The starting design is an 86-residue minibinder aimed at the energy transducer TonB from an unclassified Sphingomonas.

Target: MTFSPALIFLGLVLGAQAPAPDPAPLGPGWQAVSLPDGAELRYLPPPVSEADYPARARRIDAQGTSLLRLQVDPSGKIRDCAIARSSGFPVLDEHACLLYRSRARFEPRGMTQTITLHAPLTWRLEDPPPPPPATPPGGQ

Starting binder: MKRVEIYQGASAQIGPDENGNIISLNAEEYYYAMGGDPDDADDEILAILQEMKRLAAEGKAENLEPIFDLMEQLQQIIDRRYAERQ

A model of the two together, with the target as the first chain:
Amino acid sequence: MTFSPALIFLGLVLGAQAPAPDPAPLGPGWQAVSLPDGAELRYLPPPVSEADYPARARRIDAQGTSLLRLQVDPSGKIRDCAIARSSGFPVLDEHACLLYRSRARFEPRGMTQTITLHAPLTWRLEDPPPPPPATPPGGQ
Amino acid sequence: MKRVEIYQGASAQIGPDENGNIISLNAEEYYYAMGGDPDDADDEILAILQEMKRLAAEGKAENLEPIFDLMEQLQQIIDRRYAERQ
């Protein structure tokens, strides 16, 4: 009646996280974060367009990157949104958290603890594209 | 009037709960989300991205501050090159 010590060592060596099994494909715009113990957090960043740029930000030409620190619980709710690194403009930083709280979606899979995510949101102001070259008047 | 461009991308899980030491980072997506241009990624930018990836792959929570320092360096380069194009 002898038990192999190799089975015990194999269990200890395999203590690292395993990747998630073959889940359904991500939808358009969805992202996935691998977590310990084969867990995963799928999430959709907020859909954002030029119309979402705040009027207050436009008046001062505010631009830059807000790096948010999000705490997402196992039910997929944002428990906290903080500014890990400011864009330099509070109007952009506050707006970034608002967009995440109101529009982002989180789908935890096998997640058992609240996790911390860092998410950038960047606003840039670009000069308008140059007008097309003038076409010389044609003979008609 | 100036056009508004928006960049956002993948997040990183940094500083997991009580079991901390897991960093998940898509460095290229962070570069894009900071307004980086894929066609502008030369040796200077690639070296920063590779170091961010190396630190994230170690999975240690103590690597968080060095990764943020690299993100700031990357942001300064992106902003400088953006300004040079205006």

The binder's first strand pairs with the target strand spanning T122 to E126, placing binder V4 and I6 against target W123. Binder helix 1 covers target P120, while helix 3 forms salt bridges with target R85 and R124. All structures and binding effects here are computed, and none has been measured. Each step mutates the parent sequence, the best binder so far.

## Step 1: E5D, I22F, Y30K, E72H

How do these four scattered mutations fare together?

Prediction: They are strongly disfavored by the calculation, which finds no reliable placement for the binder. In the parent, E5 pairs with target R124, Y30 lies on target P120, E72 bridges to target R85, and I22 grazes target P36. No single mutation can be blamed.

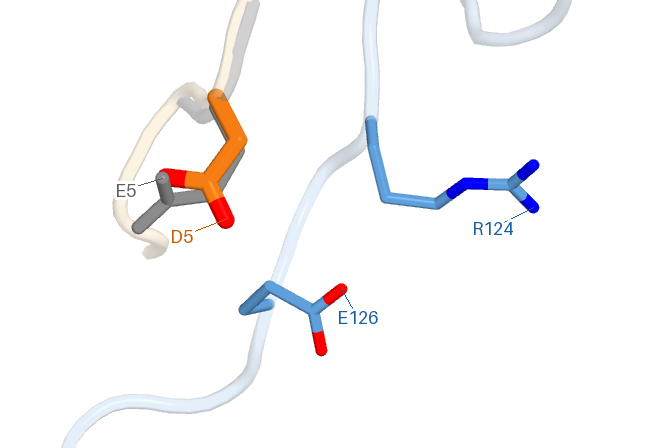
E5D beside target R124 and E126, with the old side chain gray, the new one orange and target residues blue. Throughout, dashed lines are the polar contacts of just the one model drawn; a bond that most other predictions lack is treated as absent in the text.

## Step 2: S24A

Does removing a hydroxyl from strand 3 matter?

Prediction: The calculation is indifferent, and the parent stays. Serine only brushes target V33 and S34, and alanine makes no lasting contact, so little seems to be at stake.

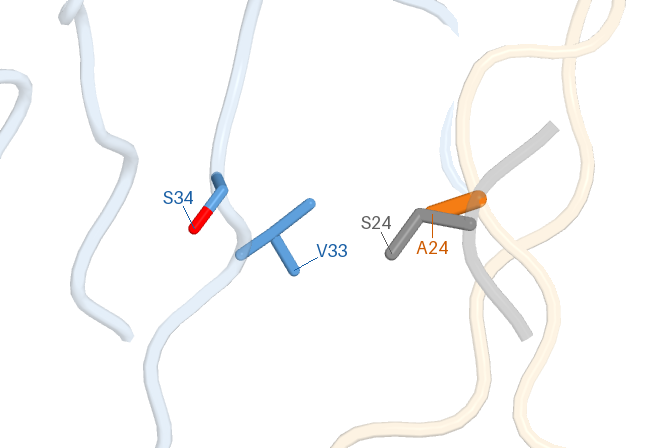
S24A near target V33 and S34.

## Step 3: V4T, G9R, I14P, E72K

What follows from these strand, loop and helix changes?

Prediction: The set is computed to be highly unfavorable, leaving no dependable pose. Threonine adds polarity against target Y53 and W123, proline removes a strand's backbone NH, and lysine puts like charge near target R85. Any could contribute, as could arginine replacing the peripheral G9.

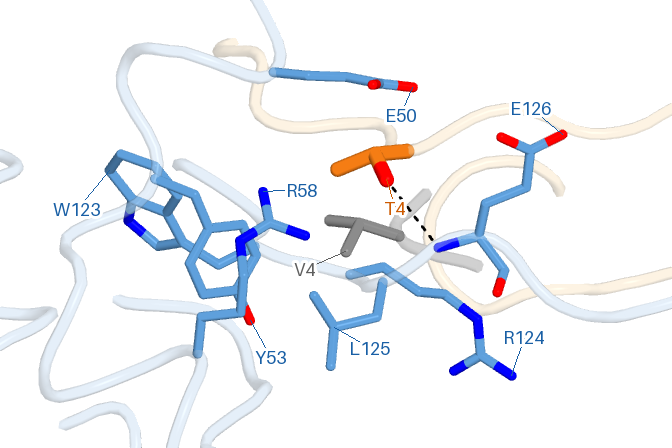
V4T with target E50, Y53 and W123.

## Step 4: V4P

How does strand 1 respond to proline?

Prediction: V4P is disfavored. Proline still touches target E50 and Y53 and reaches R58, but loses valine's contact with target W123. Lacking an NH, it also gives up the backbone hydrogen bond to E50. These losses may explain the cost.

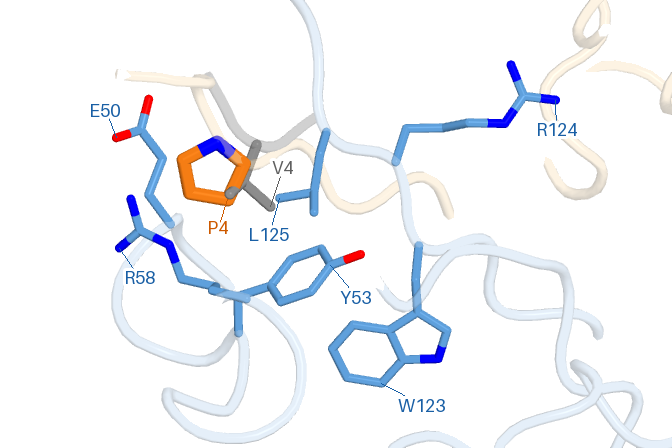
V4P among target E50, Y53, R58 and W123.

## Step 5: A10E

What does an acid do in the loop after strand 1?

Prediction: The calculation strongly disfavors it. Alanine skims target Q31, Y43 and P120, whereas glutamate rests on Q31, and distant binder Y82 loses a hydrogen bond. These changes hardly explain so large a penalty.

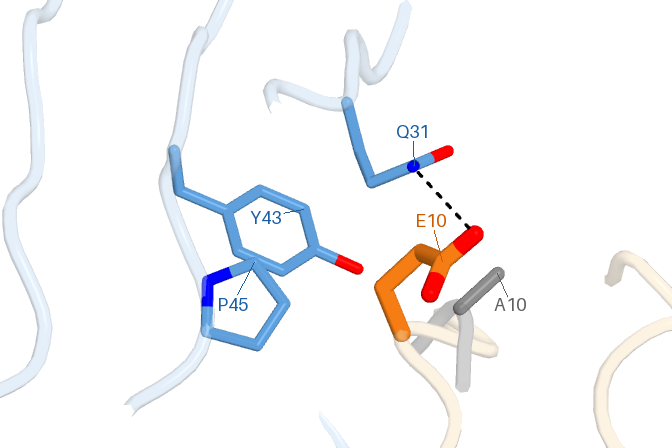
A10E near target Q31, Y43 and P45.

## Step 6: E72D

What if this helix 3 acid is shortened?

Prediction: E72D is favored and joins the parent sequence. Aspartate keeps the salt bridge to target R85, perhaps with less flexibility to lose. Binder Q13, M34 and E65 also gain polar contacts, though the latter two did so in step 2 without benefit.

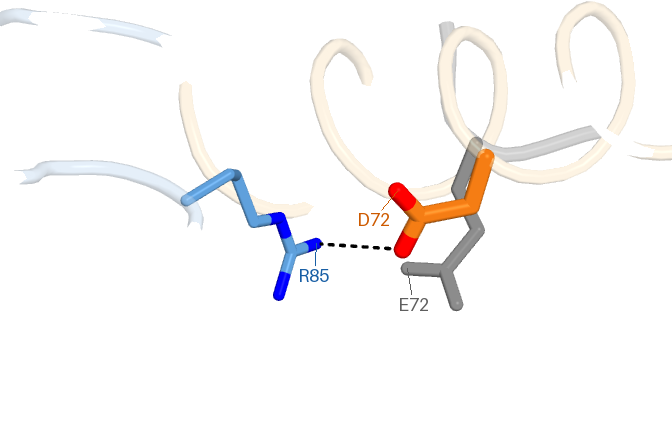
E72D beside target R85.

## Step 7: I6Y, G15A

How do larger residues sit in strands 1 and 2?

Prediction: The pair is computed to be neutral and is not kept. Tyrosine preserves isoleucine's contacts with target V48, S49 and W123, adding a hydrogen bond to the V48 backbone. Alanine loses glycine's bond to target T116, so the effects may cancel.

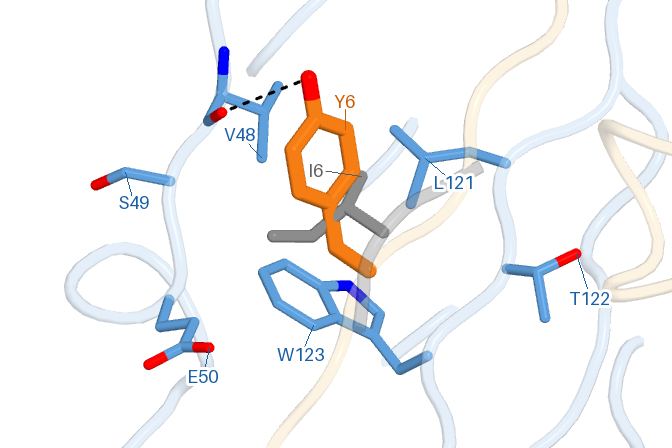
I6Y with target V48, S49 and W123.

## Step 8: M34Q

What happens when helix 1 trades methionine for an amide?

Prediction: This mutation is computed to be unfavorable. Methionine's backbone bond to target R124 gives way to glutamine contacts with target P120 and T122, including a hydrogen bond. Partly burying a polar group may cost more than that bond returns.

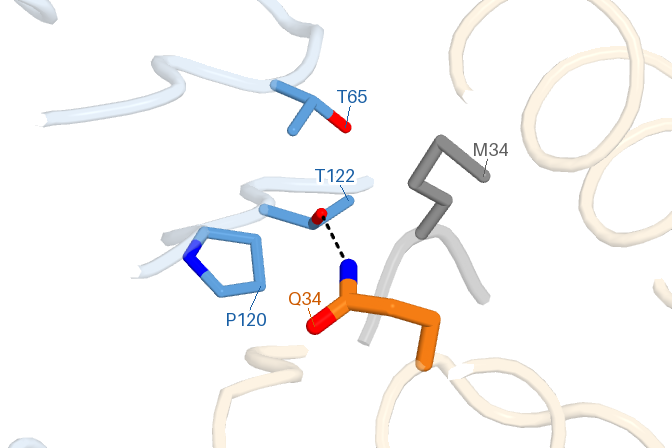
M34Q near target T65, P120 and T122.

## Step 9: Y82W

Does a larger ring in helix 3 change anything?

Prediction: The result is essentially unchanged, so tyrosine stays. Both rings lie against target R124 and E126. Tryptophan replaces a hydrogen bond to the backbone of target L125 with packing, apparently an even trade.

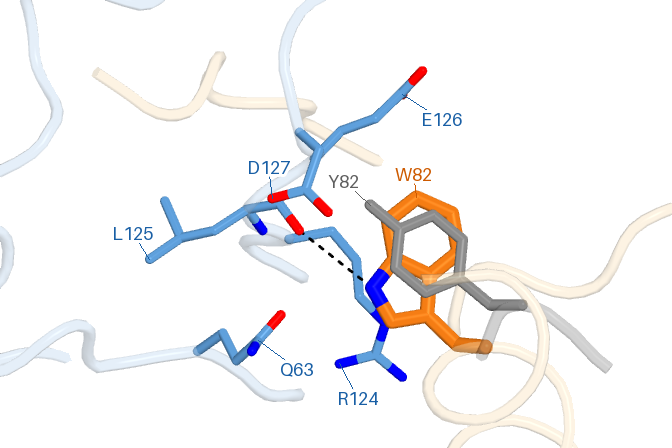
Y82W against target R124, L125 and E126.

## Step 10: P16T

What does threonine do in place of strand 2's proline?

Prediction: The calculation favors it, and it is carried forward. Proline has no stable target contact, while threonine pairs backbones with target T116 and leans on H118. Binder I14 now pairs with H118 too, suggesting that restoring an NH helps the strands zip together.

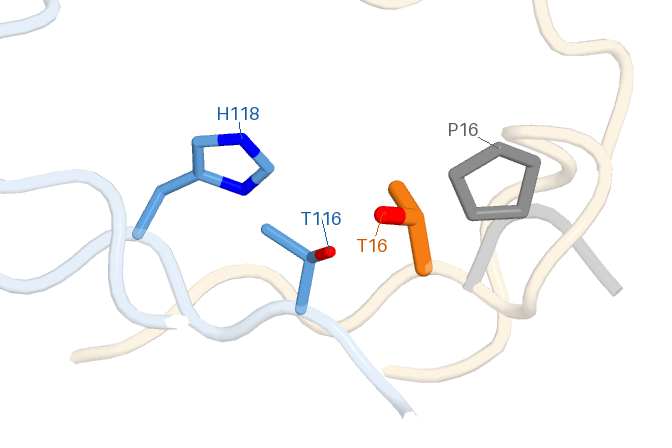
P16T with target T116 and H118, the old binder laid onto the new pose.

## Step 11: V4P, E5K, G15L, Y82F

How does this combination across two strands and helix 3 fare?

Prediction: It is computed to be favorable, and all four enter the parent. Leucine reaches target V33, I115 and L117, a hydrophobic surface that glycine cannot cover. Lysine keeps the pairing with target R124 and removes a like charge beside E126. Phenylalanine retains tyrosine's packing without its hydrogen bond, and proline again exchanges target W123 for R58.

Credit cannot be assigned. Since V4P alone was disfavored, its partners may offset it, or the new background may suit it.

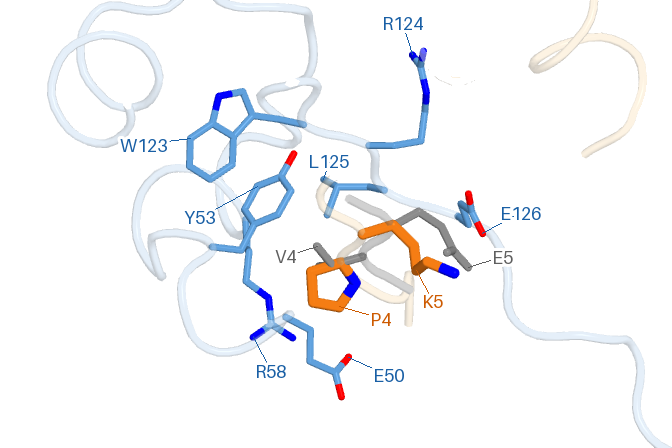
V4P and E5K with target Y53, R58, R124 and E126.

## Step 12: K5L

What if this strand 1 position loses its charge?

Prediction: The calculation shows no clear preference, and lysine remains. Leucine likewise pairs with target R124 and touches E126, so a positive charge seems unnecessary.

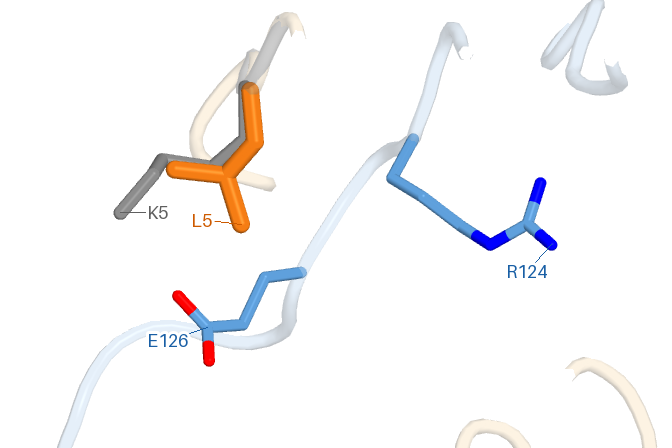
K5L beside target R124 and E126.

## Step 13: L15I

Does side-chain branching matter in strand 2?

Prediction: The swap is computed to be neutral, leaving leucine in place. Isoleucine holds target V33 and L117 and trades I115 for Y43. Either hydrophobic shape appears to serve.

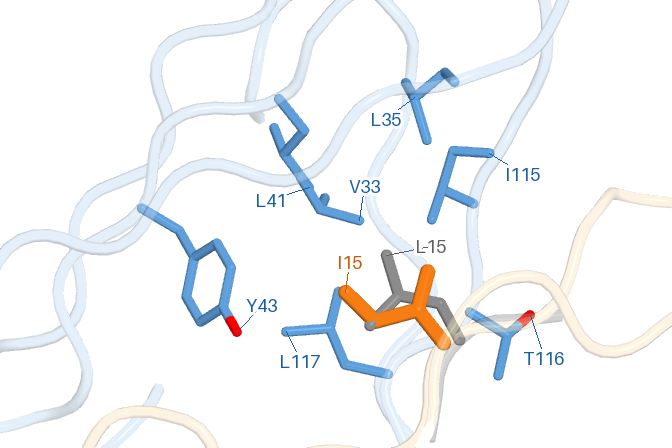
L15I among target V33, Y43, I115 and L117.

## Step 14: A12P, I14L

What comes of altering the approach to strand 2?

Prediction: The pair is favored and becomes part of the parent. Position 12 moves from target P120 to V33 and Y43, while leucine keeps isoleucine's pairing with target H118. Binder L15 shifts from target I115 to L41, and binder I23 takes up I115. Better hydrophobic coverage may be responsible, but neither mutation is tested alone.

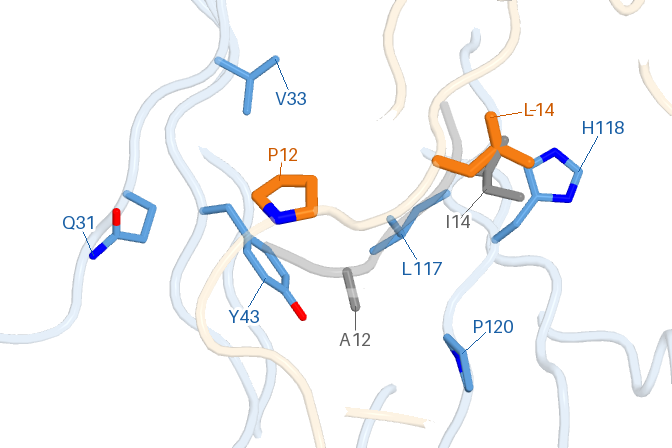
I14L and A12P with target V33, Y43, H118 and P120.

## Step 15: R3Y, F68Y

How do tyrosines behave in strand 1 and helix 3?

Prediction: They make little computed difference and are dropped. Position 3 stays paired with target E126, shifting from P129 to P128. Where F68 only grazes the target, tyrosine lies against its L67, A84 and R85 and hydrogen-bonds to H118. The contacts do not explain the lack of gain.

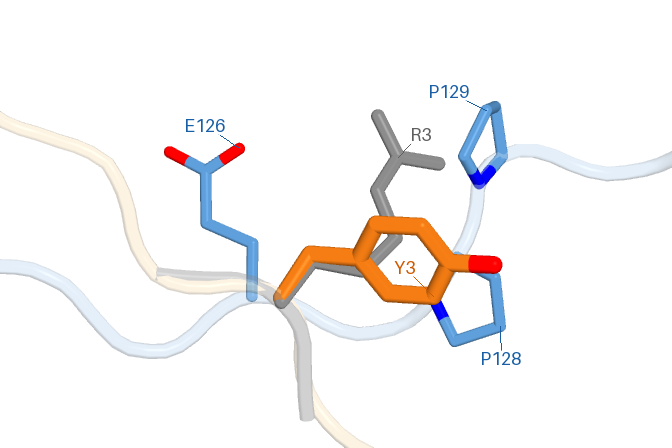
R3Y near target E126, P128 and P129.

## Step 16: P4L, S11A

What do these nonpolar replacements in strand 1 and its loop do?

Prediction: The calculation rates them level with the parent, which stands. Leucine recovers target W123 and L125, but binder I6 loses target D52, Y53 and L121. Alanine touches target Q31 without serine's hydrogen bond. Gains and losses plausibly balance.

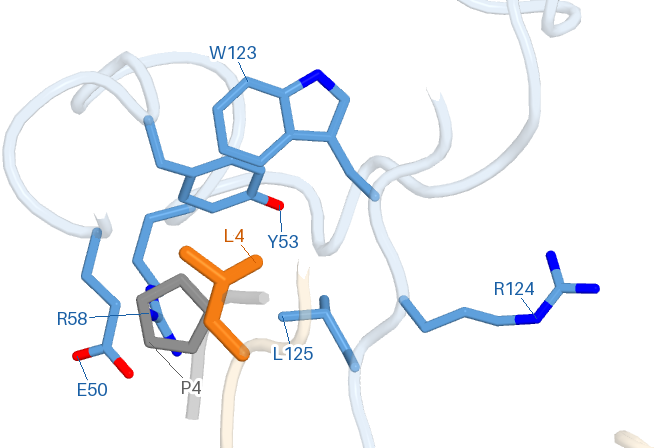
P4L among target E50, Y53, W123 and L125.

## Step 17: K2E, Q8L, A10Y, S24L

How does this largely loop-based set perform?

Prediction: It is neither favored nor disfavored, and is not adopted. Glutamate turns a salt bridge with target D127 into a like-charge pairing. L8 swaps a hydrogen bond for packing around target P46, V48 and L121, and L24 settles on target V33. Y10 stays marginal, so bulk alone probably does not explain step 5.

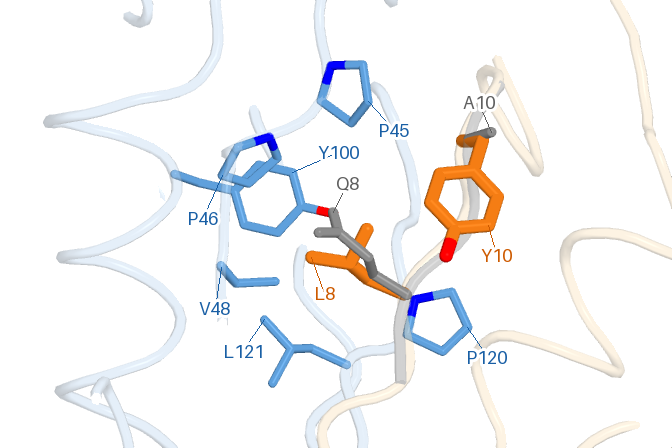
Q8L and A10Y near target P45, P46, V48 and L121.

## What the target wants

The best design comes from step 14 and is strongly favored over the start by the calculation, with a confidently modelled interface. It carries V4P, E5K, A12P, I14L, G15L, P16T, E72D and Y82F.

Final binder: MKRPKIYQGASPQLLTDENGNIISLNAEEYYYAMGGDPDDADDEILAILQEMKRLAAEGKAENLEPIFDLMDQLQQIIDRRFAERQ

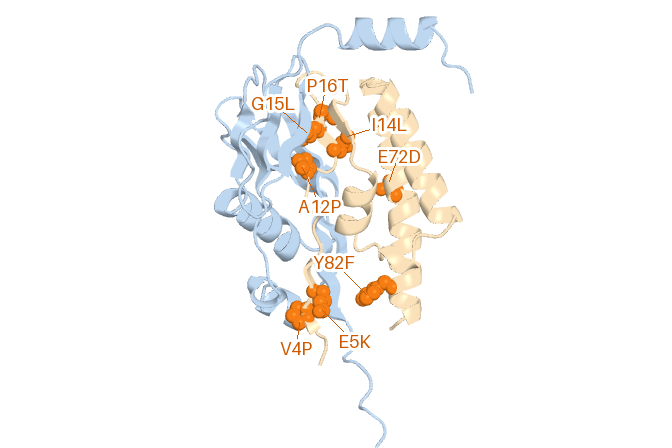
The final complex, with the target pale blue, the binder pale orange and side chains that differ from the start as orange spheres.

The predictions favor backbone pairing along two stretches: binder positions 3, 5 and 7 with target E126, R124 and T122, and binder 14 and 16 with target H118 and T116. Position 16 does better with threonine than proline, while position 5 accepts lysine or leucine.

Favored designs put nonpolar side chains at binder 4 and 6 near target Y53 and W123, and at 12 and 15 over target V33, Y43 and L117. They keep Y30 and M34 on target P120, a short acid at 72 facing target R85, and an aromatic ring at 82 against target R124 and E126.

The calculations argue against A10E, M34Q and V4P on its own. Both sets that remove the acid at 72 also fare very poorly, although that loss is never isolated.